# Mutational analysis of a minibinder against rice Expansin-B6

A phenylalanine on a β-strand marked one end of the site, offering a binder both an aromatic ring and a backbone available for hydrogen bonding. It belonged to the target, the expansin-like EG45 domain of Expansin-B6 from Oryza sativa subsp. japonica. All structures and binding outcomes below were computed, and none was measured.

Target sequence: GGACGFKNVNQYPFSSMTSCGNEPIFKDGKGCGSCYQIRCNKDPSCSGNIETVIITDMNYYPVARYHFDLSGTAFGAMAKPGLNDKLRHSGIIDIQFRRVPCNYPGL

Starting binder, 63 residues: EWHPQRIMNFFAEVKKNPKLFYEKILSFQKYLKETGEDDPENLEFLENMKKTYIKMVKKLKKQ

Computed backbone of the complex, before any changes:
Amino acid sequence: GGACGFKNVNQYPFSSMTSCGNEPIFKDGKGCGSCYQIRCNKDPSCSGNIETVIITDMNYYPVARYHFDLSGTAFGAMAKPGLNDKLRHSGIIDIQFRRVPCNYPGL
Amino acid sequence: EWHPQRIMNFFAEVKKNPKLFYEKILSFQKYLKETGEDDPENLEFLENMKKTYIKMVKKLKKQ
């Protein structure tokens, strides 16, 4: 799914660890299949755990200089166990990200 | 090296509900006024939220 044309992103190997990226991330399609590590550790509900997402779609409405519209699975992975809903209600959160090589079969 | 970025974690909920998005913008603006945390990064984020809201409303009216 999404603007990059990947199929079955909810199954292995992506397992729903996906995200939209805005223009600097999506790069007119050149960013398709790029991987990023993400985490949050400032909000009390953040776990600090590092998660990896693959860019599969474009965010039509950029809301930040670099914007990740994370899947529900990817967003939940940033929260402490049991605190996913509390983290979602924080509104605006600070994350850290970096580009990393993907390690998916066939990519 | 890690890059910091502030993101809006409710965008998926608000992109089909401009009234809710507008309320979130007002709430963030009030937060900045009350706390004095009006540094350039926060003001830029607020401005980007306003620009995004305007684009959202225009797109929804065309559909």

In the starting model, the binder's N-terminal strand paired through H3, Q5 and I7 with target F97, I95 and I93. Binder W2 and N9 flanked this strand, while the binder's helices covered target Y61, V63 and I92. Each variant was compared with its parent sequence, the best design up to that point, and only improvements were carried forward.

## W2E and I7L

W2E and I7L yielded a binder predicted to grip the target less firmly than the parent sequence. Binder W2 had rested against target Q37, R39, I50 and Q96 through R98, and binder I7 against target H67, I93 and I95. The variant could not be placed reliably. Losing the broad indole ring was a plausible cause, although the two mutations were not separated.

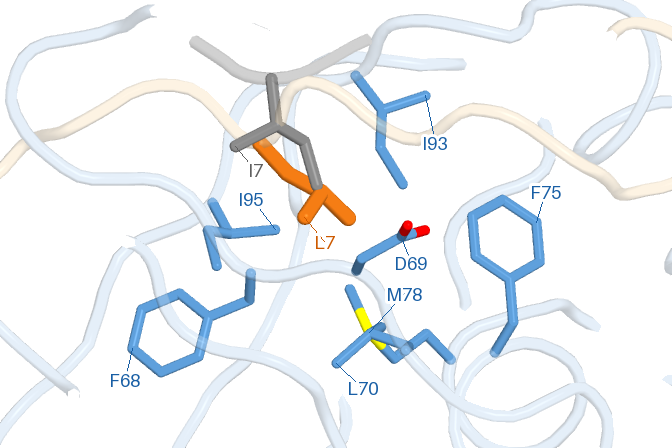
Binder I7L near target L70, I93 and I95, with the old side chain gray, the new one orange and target residues blue. Each close-up shows one of several predicted models, with close polar atoms joined by dashes; the discussion ignores those that don't recur across predictions.

## Q5S

In this binder, Q5S did not appreciably alter predicted binding, and it was not retained. The glutamine had contacted target Y66 and F97 and hydrogen-bonded to the Y66 backbone. Its long side chain therefore seemed dispensable, although the serine variant's pose was uncertain.

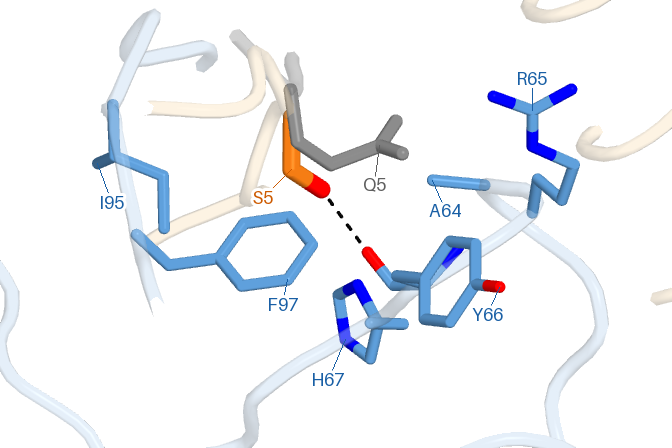
Binder Q5S beside target Y66, I95 and F97.

## H3M and R6N

Under H3M and R6N, predicted affinity went down. Binder H3 had lain against target F97, and binder R6 had formed a salt bridge with target D94. Neutral asparagine cannot supply that charge pair, but no dependable pose emerged and either mutation could have been responsible.

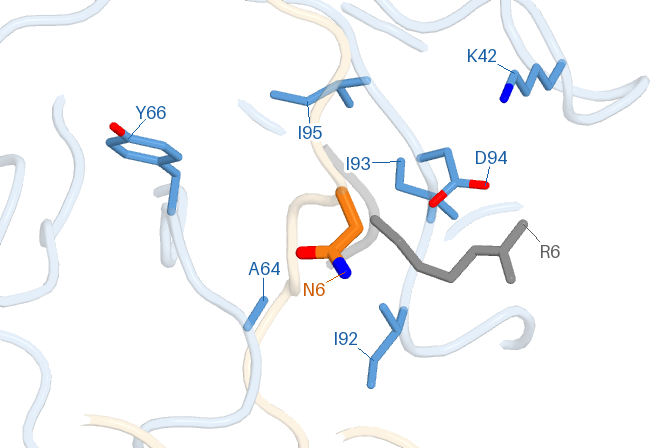
Binder R6N near target K42, I92 and D94.

## Q5L, M8F, F11D and T52I

When Q5L, M8F, F11D and T52I were applied, computed binding stayed about level, and the parent sequence was kept. Binder L5 lost the hydrogen bond to target Y66 but reached F68. Binder F8 settled against target V63 and H67, and binder D11 formed a salt bridge with target R88. Losses may have offset these gains, since binder I52 no longer met target V63 and the binder's I7 side chain left target I93.

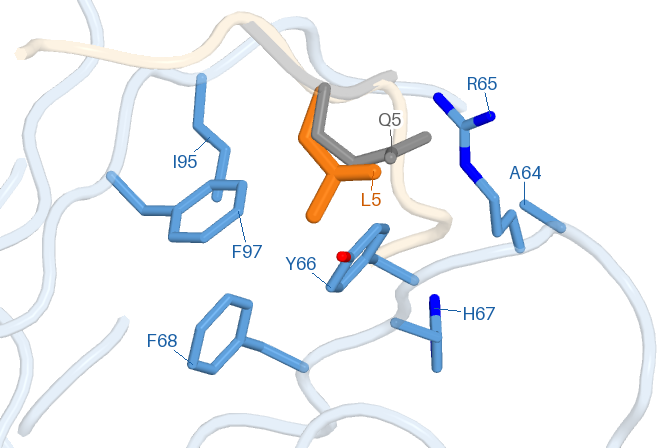
Binder Q5L among target Y66, F68, I95 and F97.

## W2N, H3R, R6P and N9D

With W2N, H3R, R6P and N9D in place, the binder was predicted to underperform the parent sequence. Its position on the target was unresolved. The mutations removed the tryptophan ring and the charged partner of target D94, and put an acid where binder N9 had met target F75. Proline, which lacks a backbone NH, may also have disrupted the strand.

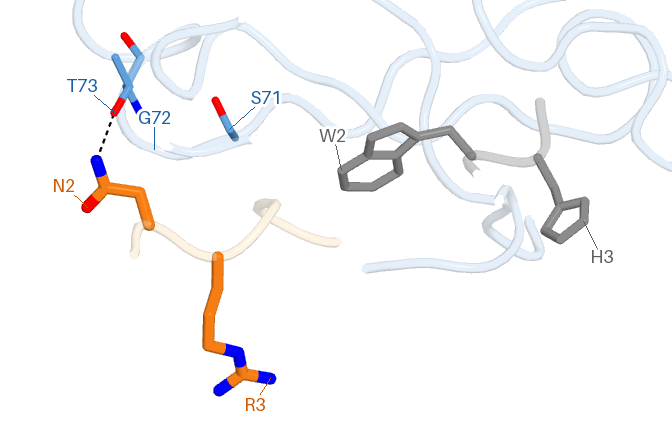
Binder W2N and H3R near target S71, G72 and T73, with the old binder laid onto the new pose.

## E1Y and W2Y

E1Y and W2Y weakened predicted affinity for the target. Binder E1 had only grazed target F97 and R98, so the extensively engaged W2 was the likelier source of the loss. A smaller aromatic ring may not cover the same surface, though no reliable pose confirmed this.

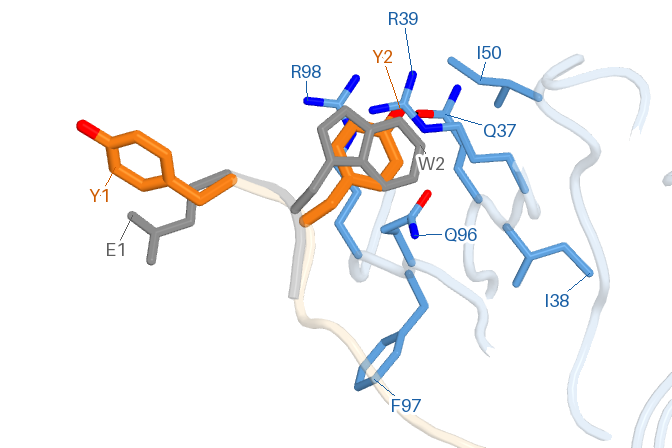
Binder E1Y and W2Y near target Q37, R39, I50 and R98.

## N9W and F10S

N9W and F10S produced a binder expected to hold the target less firmly. Binder N9 had touched target F75, G91 and I93 and hydrogen-bonded to the backbone of L87 and R88, whereas binder F10 had no persistent contact. Tryptophan may have been too bulky to replace the small amide, but the new contacts could not be established.

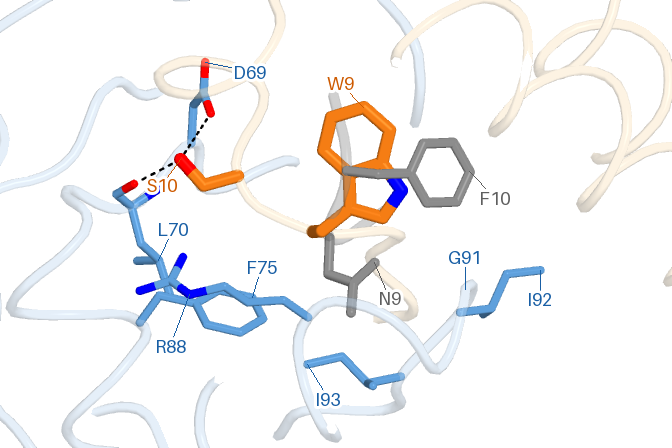
Binder N9W and F10S near target F75, R88 and G91.

## E1N and K59A

In this binder, E1N and K59A boosted predicted binding, and both entered the parent sequence. Binder N1 brushed target F97 and R98 just as the glutamate had, while A59, in the binder's third helix, gave up a marginal contact with target Y60 and Y61. These contacts did not explain the gain.

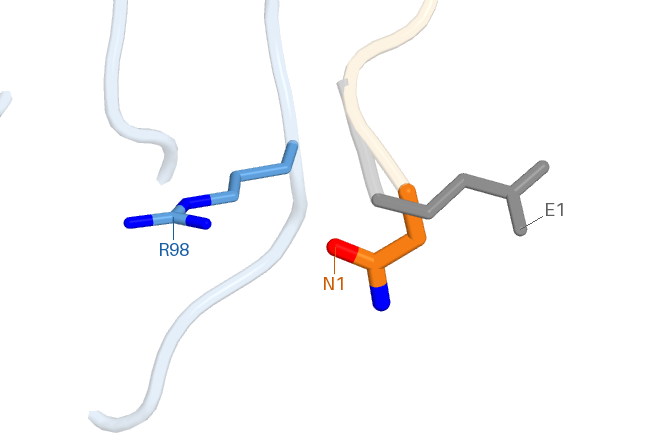
Binder E1N beside target R98.

## K24T

Under K24T, predicted affinity fell sharply. The lysine, in the binder's second helix, had only skimmed target R88, H89 and G91, and the variant had no well-defined pose. Such light contact did not account for the loss, though β-branched threonine may have suited the helix poorly.

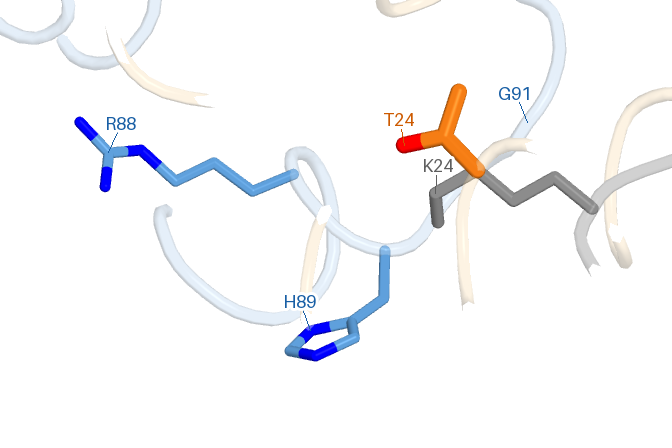
Binder K24T near target R88, H89 and G91.

## W2D

When W2D was applied, computed binding dropped steeply. The complex could no longer be modelled with confidence. This single mutation isolated the tryptophan and suggested that, even beside target R39 and R98, a complementary charge could not replace a large ring lying across the target's strands.

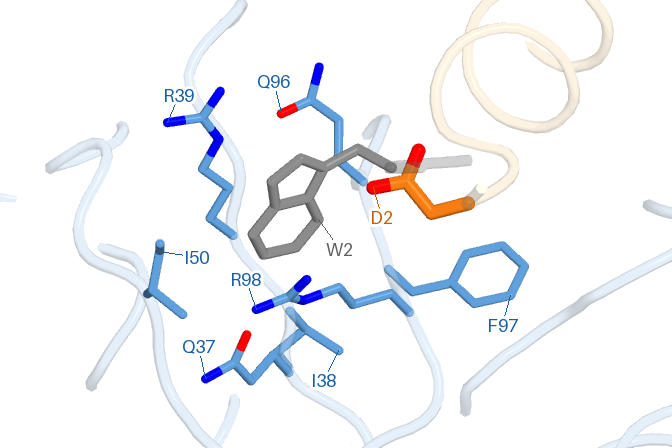
Binder W2D near target Q37, R39, I50 and R98.

## Q5A

With Q5A in place, the binder was predicted to slightly outbind the parent sequence, and the mutation was carried forward. Alanine gave up the hydrogen bond to target Y66 but kept backbone pairing with target I95 and fitted against Y66, I95 and F97. A methyl group apparently sufficed on this largely nonpolar patch.

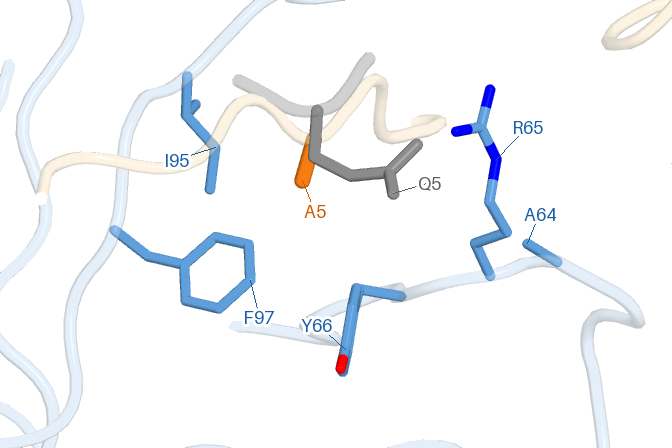
Binder Q5A beside target Y66, I95 and F97.

## N1L and K51M

N1L and K51M lowered predicted affinity. Binder position 1 remained at the fringe of target F97 and R98, while binder M51 lost the lysine's contact with target V63 and binder K55 left target Y61. Looser contact along the third helix may have outweighed gains at binder I7, M8 and F11.

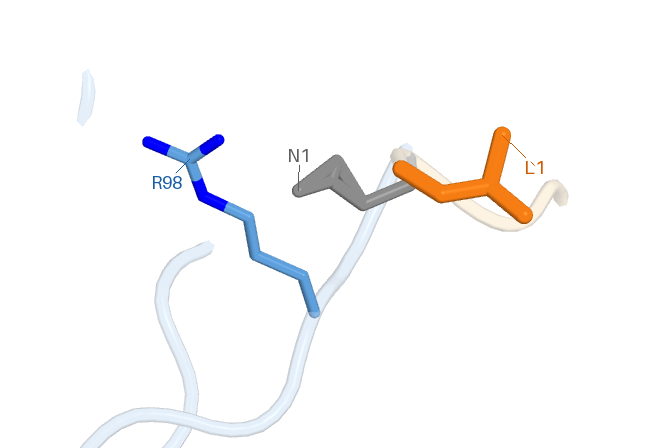
Binder N1L beside target R98.

## P4S, M8F, N9E and N48E

P4S, M8F, N9E and N48E gave a binder predicted to grip far less firmly. Binder P4 had been peripheral, but M8 had contacted target P62 and H67, binder N9 had hydrogen-bonded to target R88 and G91, and binder N48 had rested on target V63. Added charges may have suited those surfaces poorly, although no trustworthy pose was available to locate the loss.

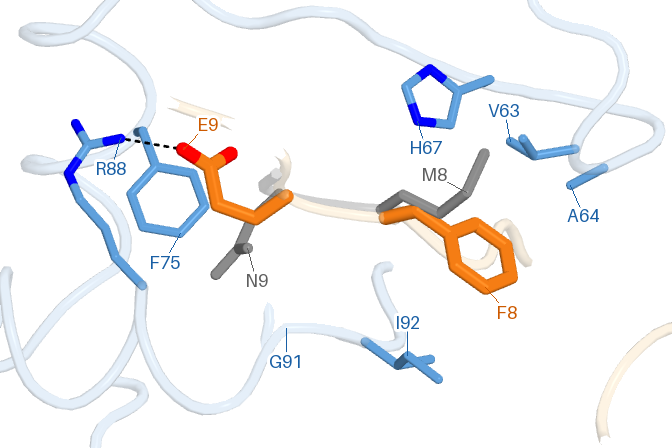
Binder M8F and N9E near target H67, F75, R88 and G91.

## M8F

In this binder, M8F alone reduced predicted binding. The methionine had leaned on target P62, with its backbone hydrogen-bonded to H67. Phenylalanine made only glancing contact with target H67, F75, G91 and I92, the pose shifted, and the binder's I7 side chain left target I93. The rigid ring seemed to fit poorly in this sequence background.

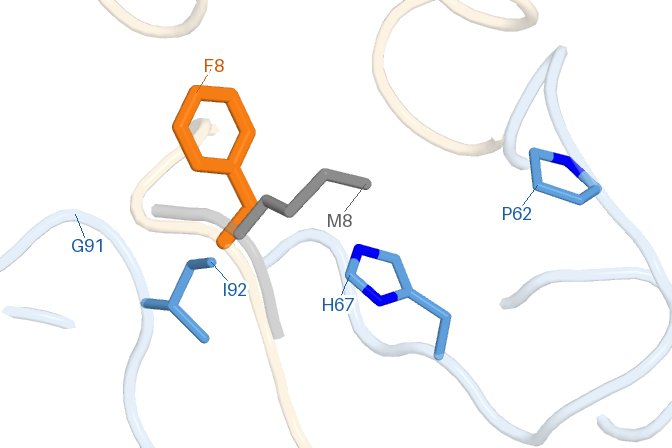
Binder M8F near target P62, H67, G91 and I92.

## K24E

Under K24E, predicted affinity went down greatly. Binder K24 had no stable target contact in this parent sequence, and the variant's placement was uncertain, so contacts offered no explanation. Together with K24T, the result suggested a role for the lysine in the binder's fold or charge balance.

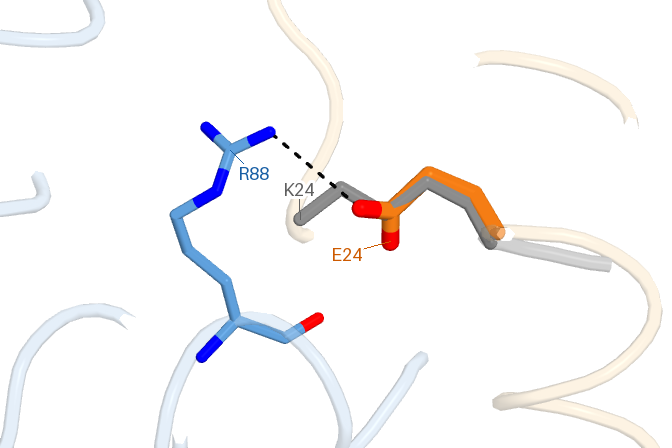
Binder K24E near target R88, with the old binder laid onto the new pose.

## W2N and A12H

When W2N and A12H were introduced, computed binding fell by a wide margin. No reliable pose remained. Binder A12 had scarcely reached target D69, whereas binder W2 had spanned neighboring target strands. The loss resembled that with W2D, although the histidine may have contributed.

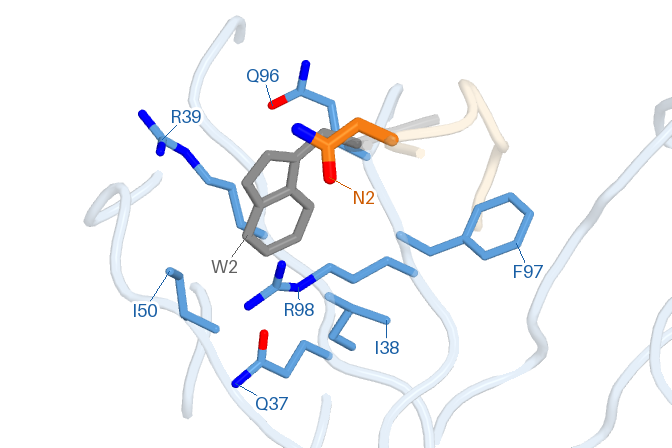
Binder W2N near target Q37, R39, F97 and R98.

## I7A and N9E

With I7A and N9E in place, the binder was predicted to fall short of the parent sequence. In a shifted pose, binder A7 still paired with the backbone of target I93 and touched L70 and I95, but lost side-chain contact with H67 and I93. Binder E9 traded hydrogen bonds to the backbone of target R88 and G91 for a salt bridge with R88. That charge pair apparently did not make up for the combined losses.

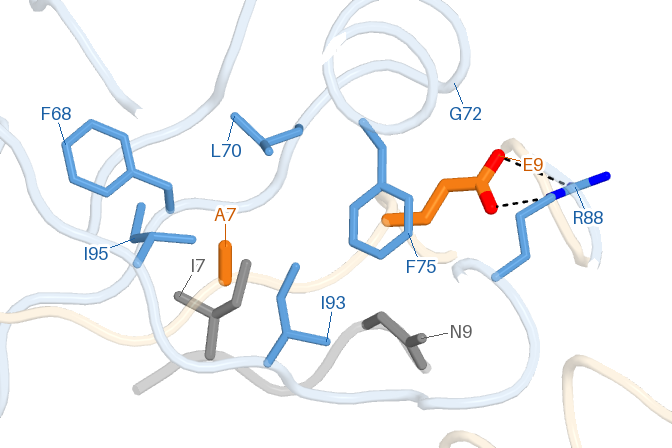
Binder I7A and N9E near target L70, F75, R88 and I95.

## P4E, R6K, N9L and M56Y

P4E, R6K, N9L and M56Y greatly weakened predicted affinity. Binder R6 had paired with target D94, and binder M56 had rested on target Y61. Lysine preserved the charge, but leucine could not reproduce the side-chain hydrogen bond from binder N9 to target R88. With the pose unresolved, this remained only one possible cause.

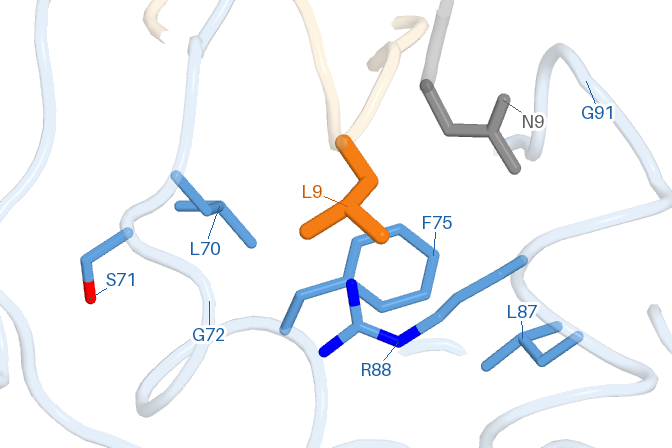
Binder N9L near target F75, L87, R88 and G91.

## N1Q, I7A, M8F and F28Y

N1Q, I7A, M8F and F28Y yielded a binder predicted to grip the target far more firmly, and all were retained. Binder F8 now lay against target V63, H67 and I92 and formed backbone hydrogen bonds with F68 and L70. Binder A7 kept its pairing with target I93, so the strand was bonded along both edges. Binder Q1 stayed peripheral, and Y28 preserved the contact with target I92.

M8F had been unfavorable alone, as had I7A combined with N9E. The smaller residue at position 7 may have let the strand settle close enough to seat the ring, but contributions from N1Q and F28Y could not be excluded.

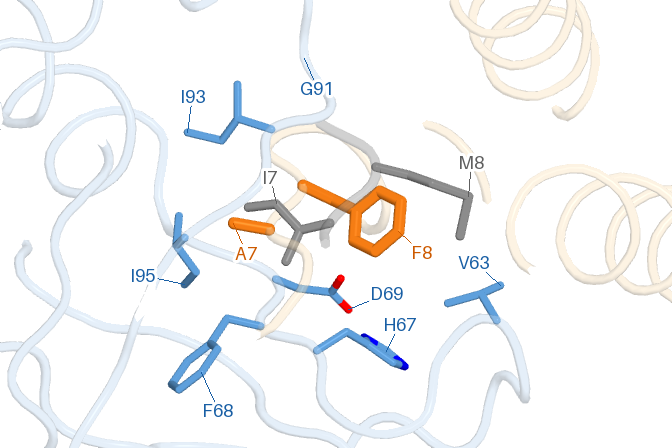
Binder I7A and M8F among target V63, H67, F68, I93 and I95.

## The design carrying E1Q, Q5A, I7A, M8F, F28Y and K59A

This last variant was the best overall. It was predicted to bind far better than the starting design, with moderate confidence in the modelled interface.

Final sequence: QWHPARAFNFFAEVKKNPKLFYEKILSYQKYLKETGEDDPENLEFLENMKKTYIKMVKALKKQ

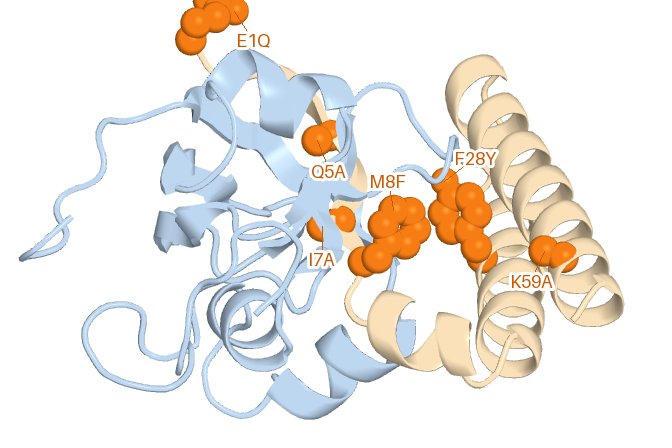
The final complex, with the target pale blue, the binder pale orange and side chains that differ from the start as orange spheres.

## What the predictions favored

The predictions favored a binder strand paired with target I93, I95 and F97 on one edge and Y66, F68 and L70 on the other. Along the binder, they favored tryptophan at position 2, a small amide at 9 to bond with the target backbone, and arginine at 6 opposite target D94, although the latter two were changed only alongside other mutations. Position 5 was tolerant, with a slight preference for alanine. Alanine at 7 and phenylalanine at 8 were favored only in the variant that combined them with Q1 and Y28.

In the binder's helices, Y28, F45, M49, T52 and M56 supplied a largely nonpolar cover for target Y61, V63 and I92. Lysine was strongly preferred at binder position 24, where it finally hydrogen-bonded to the backbone of target H89. The predictions argued against shrinking binder W2, replacing K24 with threonine or glutamate, placing acidic or bulky hydrophobic residues at position 9, and introducing F8 on its own.